Substitutions in a minibinder against TrpR

The target is the bacterial protein TrpR (YerC/YecD).

Target sequence: MDWNTKENRQLIAGILKLENADEAKRFLRDLMTPQEIKEFANRFEAASLLSSDMQYNYIIEKTGLSSATIARIAKWLYGSLGGYRLILARLSNPIANHHHNHPKLRKGLSLS

Starting minibinder sequence: SKEEAVEILEELAKEMKGEGKGYAIVAKAFVKEGASRERGEDLLKEFEEFGKENPDKPEVQELVRVFKEAINQ

A model of the two together, with the target as the first chain:
């Protein structure tokens, strides 16, 4: 994939402009079908379960994904690009790793 | 044997880095948990493509060989 195309840069810029859950839901609904949203949610859940060392058969049952799809998710989870691992880490610790808040502000106040 | 394959795959998962590590983890889990051999064929195709992309990496070749033997038992 060539991330430097105008249309690809515009997509990424649009994602980076999302500020809350309502905006994310609205953008995803306009961008994708309900089936696509469900499939991608299942893929992200599989990444989360893999990172939590859950049993392989449980992951298949819970997500309904094929063995090959789960293998590709594990490949990406541990790969150098690491998008799943990056975001999962932020979700598990949303205060400590975001925006380099001032020590006082990080403990009692969010600036965004 | 299945147990020997799991041990080899676990060592590969500890020693490999990046994408290969993820594949080794899934390969070990598949063999250990005893999922059906037919479903293992689709996973083997994925590992074989990875092996073709990495012909000069002995650990990747070992992953593919060990997994293939384990699912054909």
């Amino acid at each position: 994939m060539d991330w430097n195309t105008k249309e690809n840069r515009q997509l990424i810029a649009g994602i980076l402009k999302l500020e809350n859950a309502d905006e994310a839901k609205r953008f995803l609904r306009d961008l994708m079908t309900p089936q696509e949203i469900k499939e991608f949610a299942n893929r992200f859940e599989a990444a989360s379960l893999l990172s939590s060392d859950m049993q392989y058969n449980y992951i298949i049952e819970k997500t309904g994904l094929s063995s090959a799809t789960i293998a590709r998710i594990a490949k990406w989870l541990y790969g150098s690009l690491g998008g799943y691992r990056l975001i999962l880490a932020r979700l598990s610790n949303p205060i400590a790793n975001h925006h380099h808040n001032h020590p006082k502000l990080r403990k009692g106040l969010s600036l965004s | 044997s299945k147990e020997e394959a799991v041990e080899i795959l676990e060592e590969l998962a500890k020693e490999m880095k990046g994408e290969g590590k993820g594949y080794a983890i899934v390969a070990k889990a598949f063999v250990k948990e005893g999922a059906s051999r037919e479903r293992g064929e689709d996973l083997l195709k994925e590992f074989e493509e990875f092996g073709k992309e990495n012909p000069d990496k002995p650990e990747v070749q070992e992953l593919v060989r060990v997994f293939k033997e384990a699912i054909n038992q």

All structures and binding outcomes described here are computational predictions, and none has been measured.

1. The mutant combining p.Tyr23Phe, p.Val26Phe and p.Ala29Val ranks far lower than the starting design. All three sites lie in binder helix 2, where Tyr23 rests against target Ala71 and Lys75, Val26 against target Tyr56 and Ala71, and Ala29 against target Tyr56. The mutant cannot be placed reliably on the target. Added bulk may crowd this face, but no single substitution can be blamed.

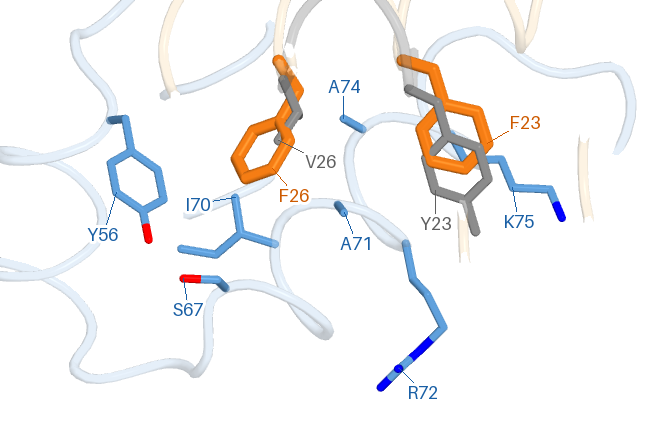
Close-up of p.Val26Phe and p.Tyr23Phe with target Tyr56, Ala71 and Lys75, showing old side chains in gray, new ones in orange and target residues in blue. The close-ups each come from a single predicted structure, whose polar contacts are dashed; the text goes by what most predictions agree on, which may be fewer bonds.

2. On its own, p.Val26Phe ranks lower than the starting design, which remains the running best. Valine touches both target Tyr56 and Ala71, whereas phenylalanine leaves the binding mode uncertain. Both side chains are hydrophobic, so the likely difficulty is fitting a broad, rigid ring into this space.

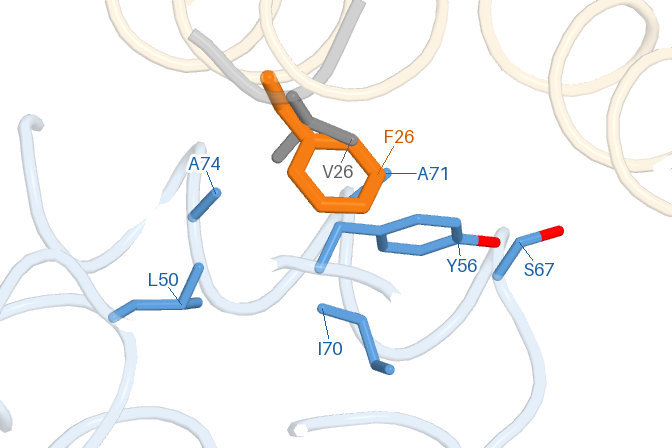
The substitution p.Val26Phe with target Tyr56, Ile70, Ala71 and Ala74.

3. Together, p.Gly18Met, p.Gly22Phe and p.Phe30Thr rank far lower than the running best. Binder Gly18, in a loop, grazes target Tyr78 and Gly79, while Gly22 in helix 2 grazes target Ala74, Lys75 and Tyr78. Binder Phe30 lies against target Tyr56. No dependable complex emerges, perhaps because side chains now intrude where glycine allows a close approach, or because threonine cannot replace the aromatic contact.

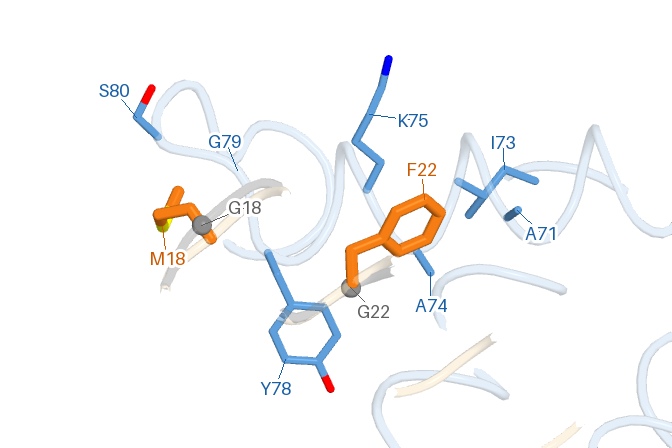
The substitutions p.Gly22Phe and p.Gly18Met, laid onto the earlier design's pose, with target Ala74, Lys75, Tyr78 and Gly79.

4. With p.Ala29Phe, p.Glu33Leu and p.Glu46Arg, the design ranks far lower and has no well-defined position on the target. In the running best, Ala29 touches target Tyr56, Glu33 hydrogen-bonds to the backbone of target Tyr56 and Asn57, and Glu46 in helix 3 forms a salt bridge with target Arg72. Leucine cannot make those side-chain hydrogen bonds, arginine brings like charges together, and phenylalanine adds bulk. Any of these could contribute.

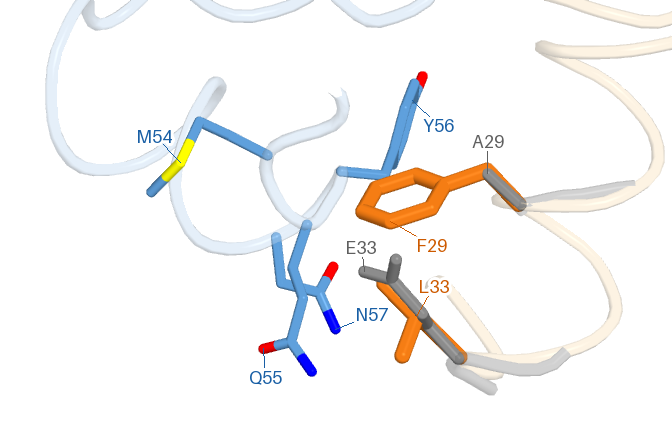
The substitutions p.Glu33Leu and p.Ala29Phe, laid onto the earlier design's pose, with target Gln55, Tyr56 and Asn57.

5. The pair p.Tyr23Leu and p.Ala35Ser ranks higher and becomes the running best. Leucine keeps the tyrosine's contacts with target Ala71 and Lys75. In the loop after helix 2, serine turns alanine's faint contact with target Asn57 into a hydrogen bond. Binder Leu43 also reaches target Tyr56, and Glu46 reaches target Ala68 and Ala71, while Val26 loses target Ala71 and Ala29 eases away from target Tyr56. The new bond and a slight reseating could both help.

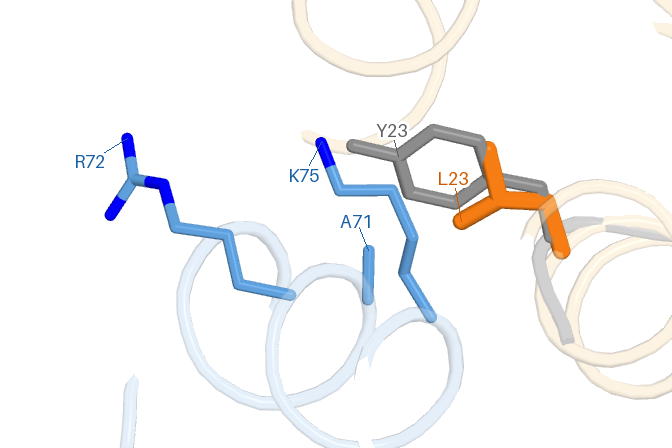
The substitution p.Tyr23Leu with target Ala71, Arg72 and Lys75.

6. Introducing p.Leu23Phe gives a mutant that ranks lower than the running best. The ring still meets target Ala71 and Lys75, but contacts disappear elsewhere: binder Ser35 loses its hydrogen bond to target Asn57, Glu46 loses target Ala71, and Phe50 loses target Lys75. Leucine appears to fill this site with less disturbance to the rest of the interface.

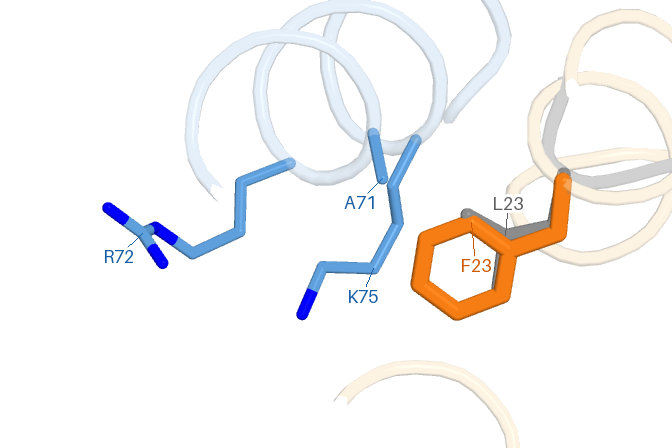
The substitution p.Leu23Phe beside target Ala71, Arg72 and Lys75.

7. The mutant carrying p.Ala29Asp and p.Glu46Val ranks lower. Aspartate, like alanine, only brushes target Tyr56, so it adds a charge with no evident partner. Valine keeps contact with target Ala68 and Arg72 but gives up target Ala71 and the salt bridge. Hydrogen bonds to target Asn57 and Ser67 form elsewhere, while binder Ser35 loses its bond and Leu43 leaves target Tyr56. The comparison cannot separate the two substitutions.

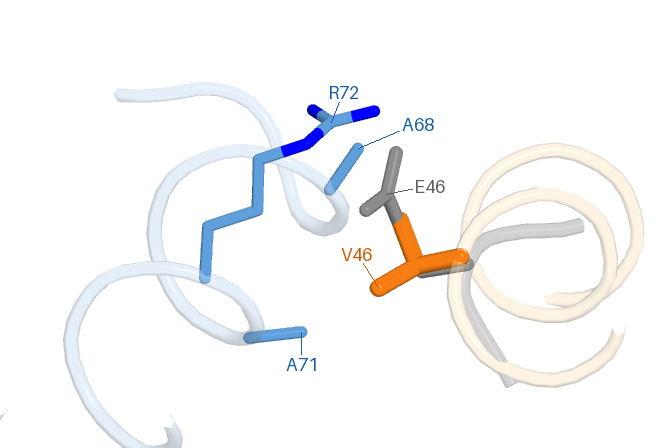
The substitution p.Glu46Val with target Ala68, Ala71 and Arg72.

8. Combining p.Leu23Thr with p.Ile25Val also ranks lower than the running best. Both shorten side chains in helix 2. Threonine only skims target Lys75, where leucine covers both Ala71 and Lys75, and valine no longer keeps isoleucine's contact with target Tyr78. The loss of buried nonpolar surface, at either site or both, probably accounts for the drop.

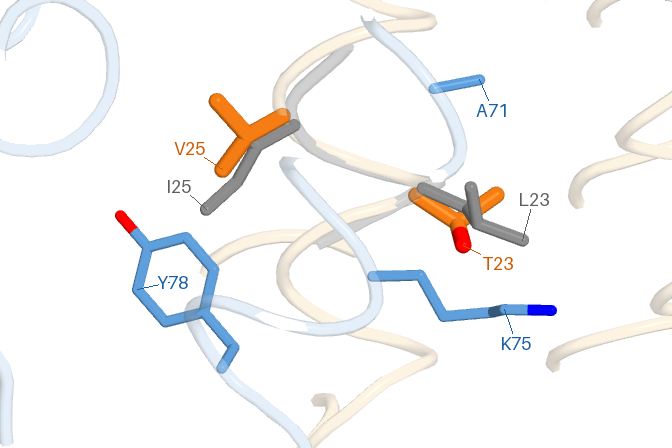
The substitutions p.Leu23Thr and p.Ile25Val with target Ala71, Lys75 and Tyr78.

9. The single substitution p.Glu33Phe ranks far lower. Near the end of binder helix 2, glutamate lies along target Gln55 and Tyr56 and accepts hydrogen bonds from the backbone of Tyr56 and Asn57. Phenylalanine has no acceptor to offer these amides, and the mutant finds no convincing binding mode. This suggests that the carboxylate anchors the helix.

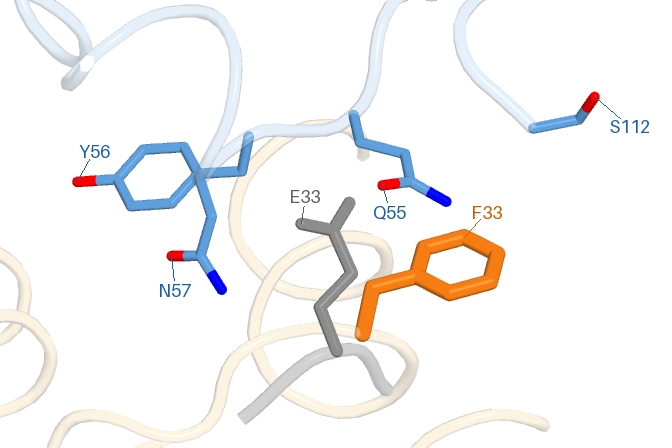
The substitution p.Glu33Phe with target Gln55, Tyr56 and Asn57.

10. A far lower rank follows p.Glu19Phe. Binder Glu19, at the start of helix 2, rests against target Lys75, and with phenylalanine the placement of the binder becomes unreliable. Although the original contact is not a salt bridge, a flexible acidic side chain plausibly suits the neighboring positive charge better than a rigid ring does.

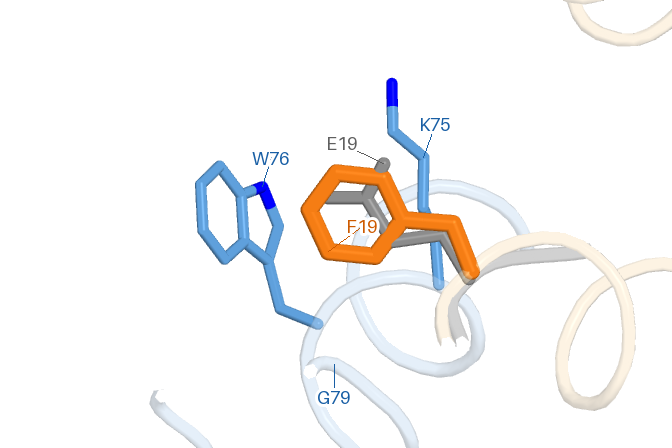
The substitution p.Glu19Phe with target Lys75, Trp76 and Gly79.

11. The p.Glu33Tyr mutant ranks lower than the running best. Residue 33 makes a hydrogen bond to target Asn57 through its own backbone, but the glutamate's packing and side-chain bonds are gone. Binder Gly34 loses a bond to target Asn57, and Arg39 leaves target Ile60. A new salt bridge from binder Glu53 to target Lys75 and renewed contact of Ala29 with target Tyr56 apparently fall short of replacing the carboxylate.

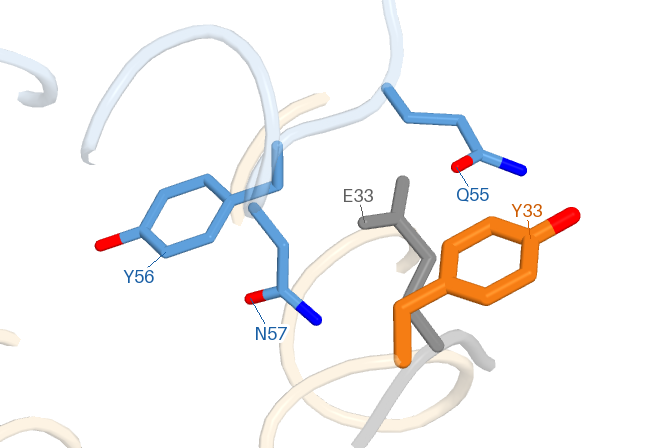
The substitution p.Glu33Tyr beside target Gln55, Tyr56 and Asn57.

12. With p.Lys21Leu and p.Glu46Trp, the mutant ranks far lower. In the running best, Lys21 lies against target Tyr78, while Glu46 fits against target Ala68, Ala71 and Arg72 and pairs with the arginine's charge. The mutant's orientation is unresolved. Tryptophan may be too large for this close approach between helices, though replacing the lysine could matter as well.

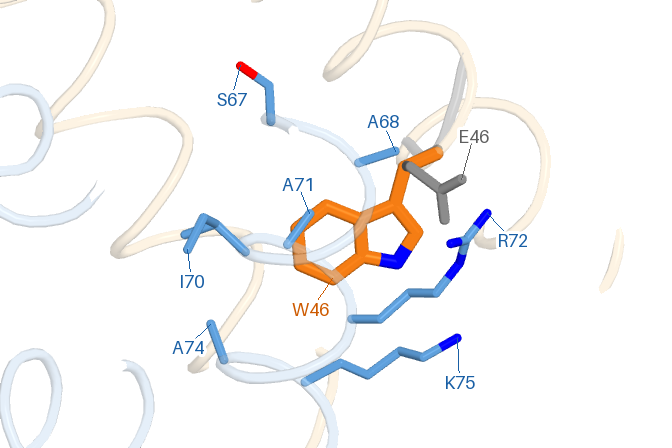
The substitution p.Glu46Trp, laid onto the earlier design's pose, with target Ala68, Ala71 and Arg72.

13. By itself, p.Gly22Asn ranks far lower. Binder Gly22 makes only light contact with target Ala74 and Tyr78, yet asparagine leaves no trustworthy model of the complex. As with the earlier mutant containing phenylalanine here, the likely explanation is lack of room. A residue can matter because its small size lets two surfaces meet.

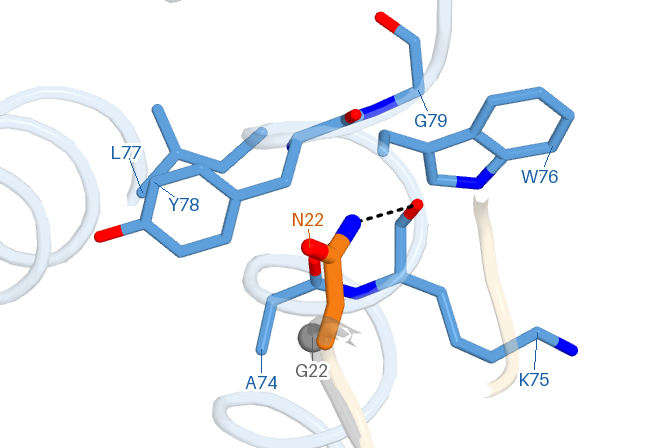
The substitution p.Gly22Asn with target Ala74, Lys75 and Tyr78.

14. The combination of p.Gly18Lys and p.Glu19Val ranks far lower, and the running best is unchanged. Binder Gly18 passes close to target Tyr78 and Gly79, and Glu19 touches target Lys75, but the mutant cannot be positioned with confidence. Losing glycine may strain the loop, and trading an acid for valine while adding lysine may disfavor an approach to target Lys75.

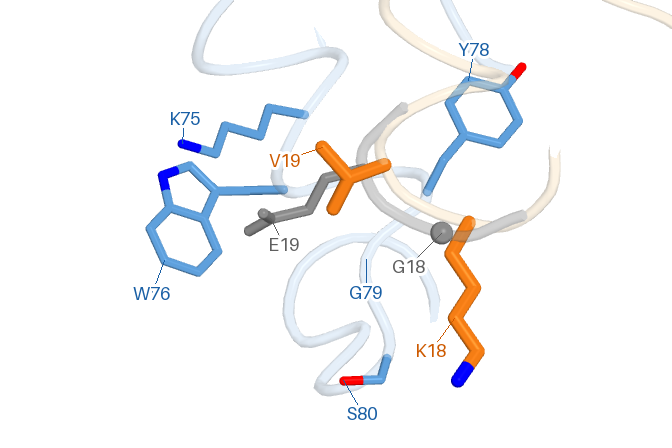
The substitutions p.Glu19Val and p.Gly18Lys with target Lys75, Tyr78 and Gly79.

15. The mutant with p.Ala24Val, p.Arg39Asp and p.Leu43Met ranks higher, and all three substitutions are carried forward. Residue 24 has no persistent target contact in either form. In helix 3, Asp39 gives up the arginine's contact with target Ile60, and Met43 keeps the leucine's contacts with target Tyr56 and Ser67. Both now hydrogen-bond to target Ser67 through their backbones. Binder Val26 gains target Ala71 and Ala74, although Lys21 loses target Tyr78 and Gly34 its bond to target Asn57. Closer seating of helix 3 may explain the gain.

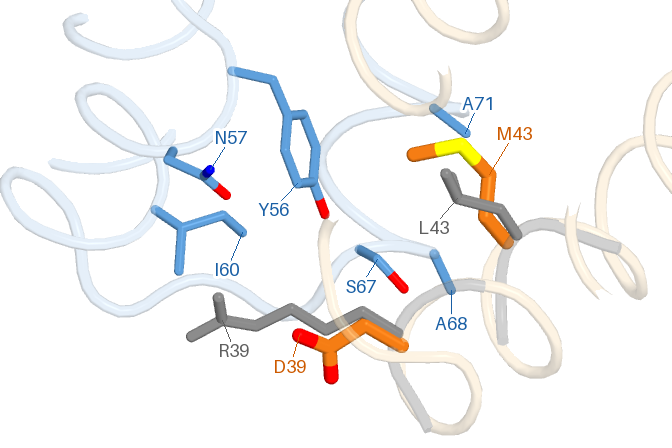
The substitutions p.Leu43Met and p.Arg39Asp with target Tyr56, Ile60 and Ser67.

16. Adding p.Phe30Trp and p.Phe47Tyr leaves the rank essentially unchanged, and neither is kept. Tryptophan lies against target Tyr56 as phenylalanine does, and residue 47 in helix 3 remains at the fringe of target Ala71. Binder Asp39 trades its backbone bond to target Ser67 for a side-chain bond, Asp42 gains a bond to that serine's backbone, and Val26 loses target Ala71 and Ala74. The larger rings seem tolerated but bring no net benefit.

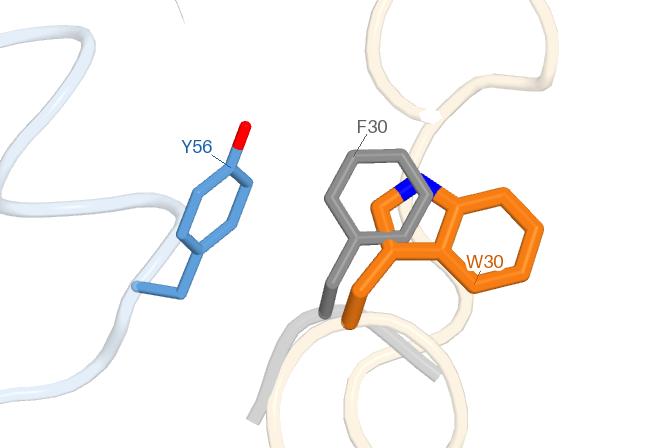
The substitution p.Phe30Trp with target Tyr56.

17. The p.Val26Ile mutant ranks higher and takes over as the running best. Isoleucine preserves the valine's contacts with target Tyr56, Ala71 and Ala74 and extends to target Ile70. Because this is the only substitution, the gain belongs to one added methylene group. Taken with the lower rank of phenylalanine here, it suggests a hydrophobic pocket with just a little spare room.

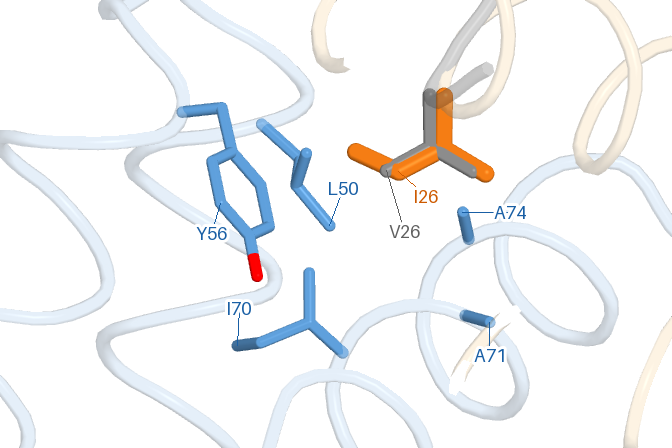
The substitution p.Val26Ile with target Tyr56, Ile70, Ala71 and Ala74.

18. Together, p.Lys32Glu and p.Glu46Val rank higher, and both join the running best. Residue 32 in helix 2, previously without a lasting contact, now brushes target Lys107, whose charge glutamate complements. Valine loses the salt bridge but still meets target Ala68, Ala71 and Arg72. The target's C-terminal tail also engages, with Leu109 against binder Glu10 and Ala13, and the Lys107 backbone hydrogen-bonded to binder Lys28. Since p.Glu46Val appears earlier in a lower-ranking mutant, its own contribution remains uncertain.

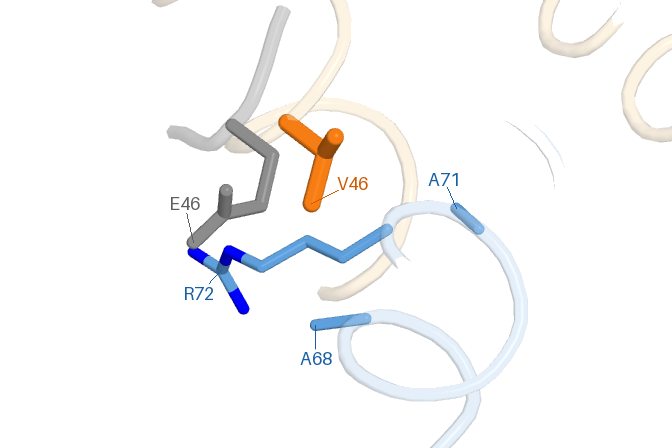
The substitution p.Glu46Val beside target Ala68, Ala71 and Arg72.

19. The pair p.Lys28Asp and p.Phe50Leu ranks far lower than the running best. Lys28 in helix 2 bonds to the backbone of target Lys107 and lies against target Leu109, but the short, acidic aspartate keeps neither contact. In helix 3, leucine only grazes target Lys75, which phenylalanine covers. Binder Asp39, Asp42 and Met43 also lose hydrogen bonds to target Ser67, suggesting that the pair loosens the wider interface.

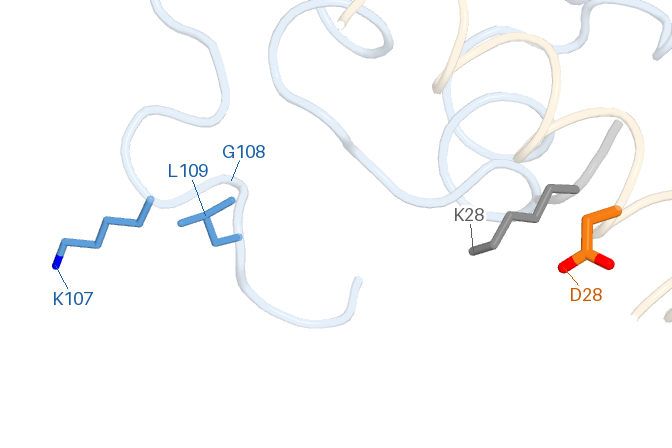
The substitution p.Lys28Asp with target Lys107, Gly108 and Leu109.

The best design overall is mutant 18, which ranks far higher than the start and has a confidently predicted interface. It carries p.Tyr23Leu, p.Ala24Val, p.Val26Ile, p.Lys32Glu, p.Ala35Ser, p.Arg39Asp, p.Leu43Met and p.Glu46Val.

Final minibinder sequence: SKEEAVEILEELAKEMKGEGKGLVIIAKAFVEEGSSREDGEDMLKVFEEFGKENPDKPEVQELVRVFKEAINQ

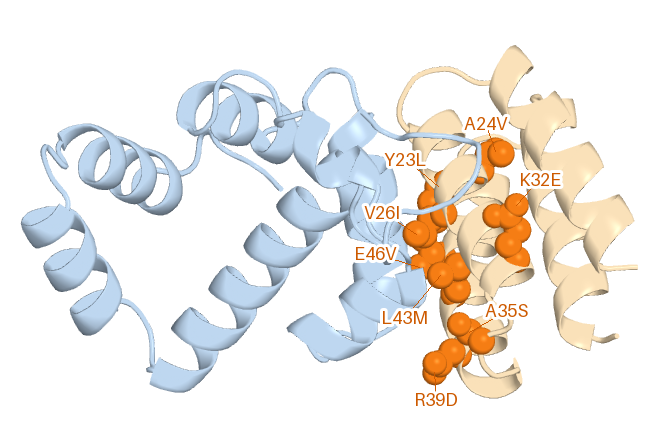
The whole final complex, with the target in pale blue, the binder in pale orange and side chains that differ from the start as orange spheres.

Against this target, the predictions favor a closely fitted hydrophobic center. Binder position 26 does best with isoleucine against target Tyr56, Ile70, Ala71 and Ala74, and position 23 prefers leucine to phenylalanine beside target Ala71 and Lys75. An aromatic residue at 30 covers target Tyr56, Ile25 and Lys21 meet target Tyr78, and Met43, Val46 and Phe50 supply the nonpolar face of helix 3.

Around this center, the predictions favor specific polar groups, most clearly Glu33 against the backbone of target Tyr56 and Asn57, and Glu19 beside target Lys75. Further support in the final model comes from Ser35 bonding to target Asn57, Asp42 and the backbones of residues 39 and 43 bonding to target Ser67, and Glu53 pairing with target Lys75. Lys28 holds the target's tail, although its role is not tested alone. The salt bridge to target Arg72 appears dispensable.

The predictions argue against replacing Gly22 with a larger residue and against aromatic rings at binder positions 19, 23, 26 and 33. More tentatively, because the evidence comes from combined substitutions, they disfavor replacing Gly18, placing tryptophan or arginine at 46, and shortening the side chains at 23, 25, 28 and 50.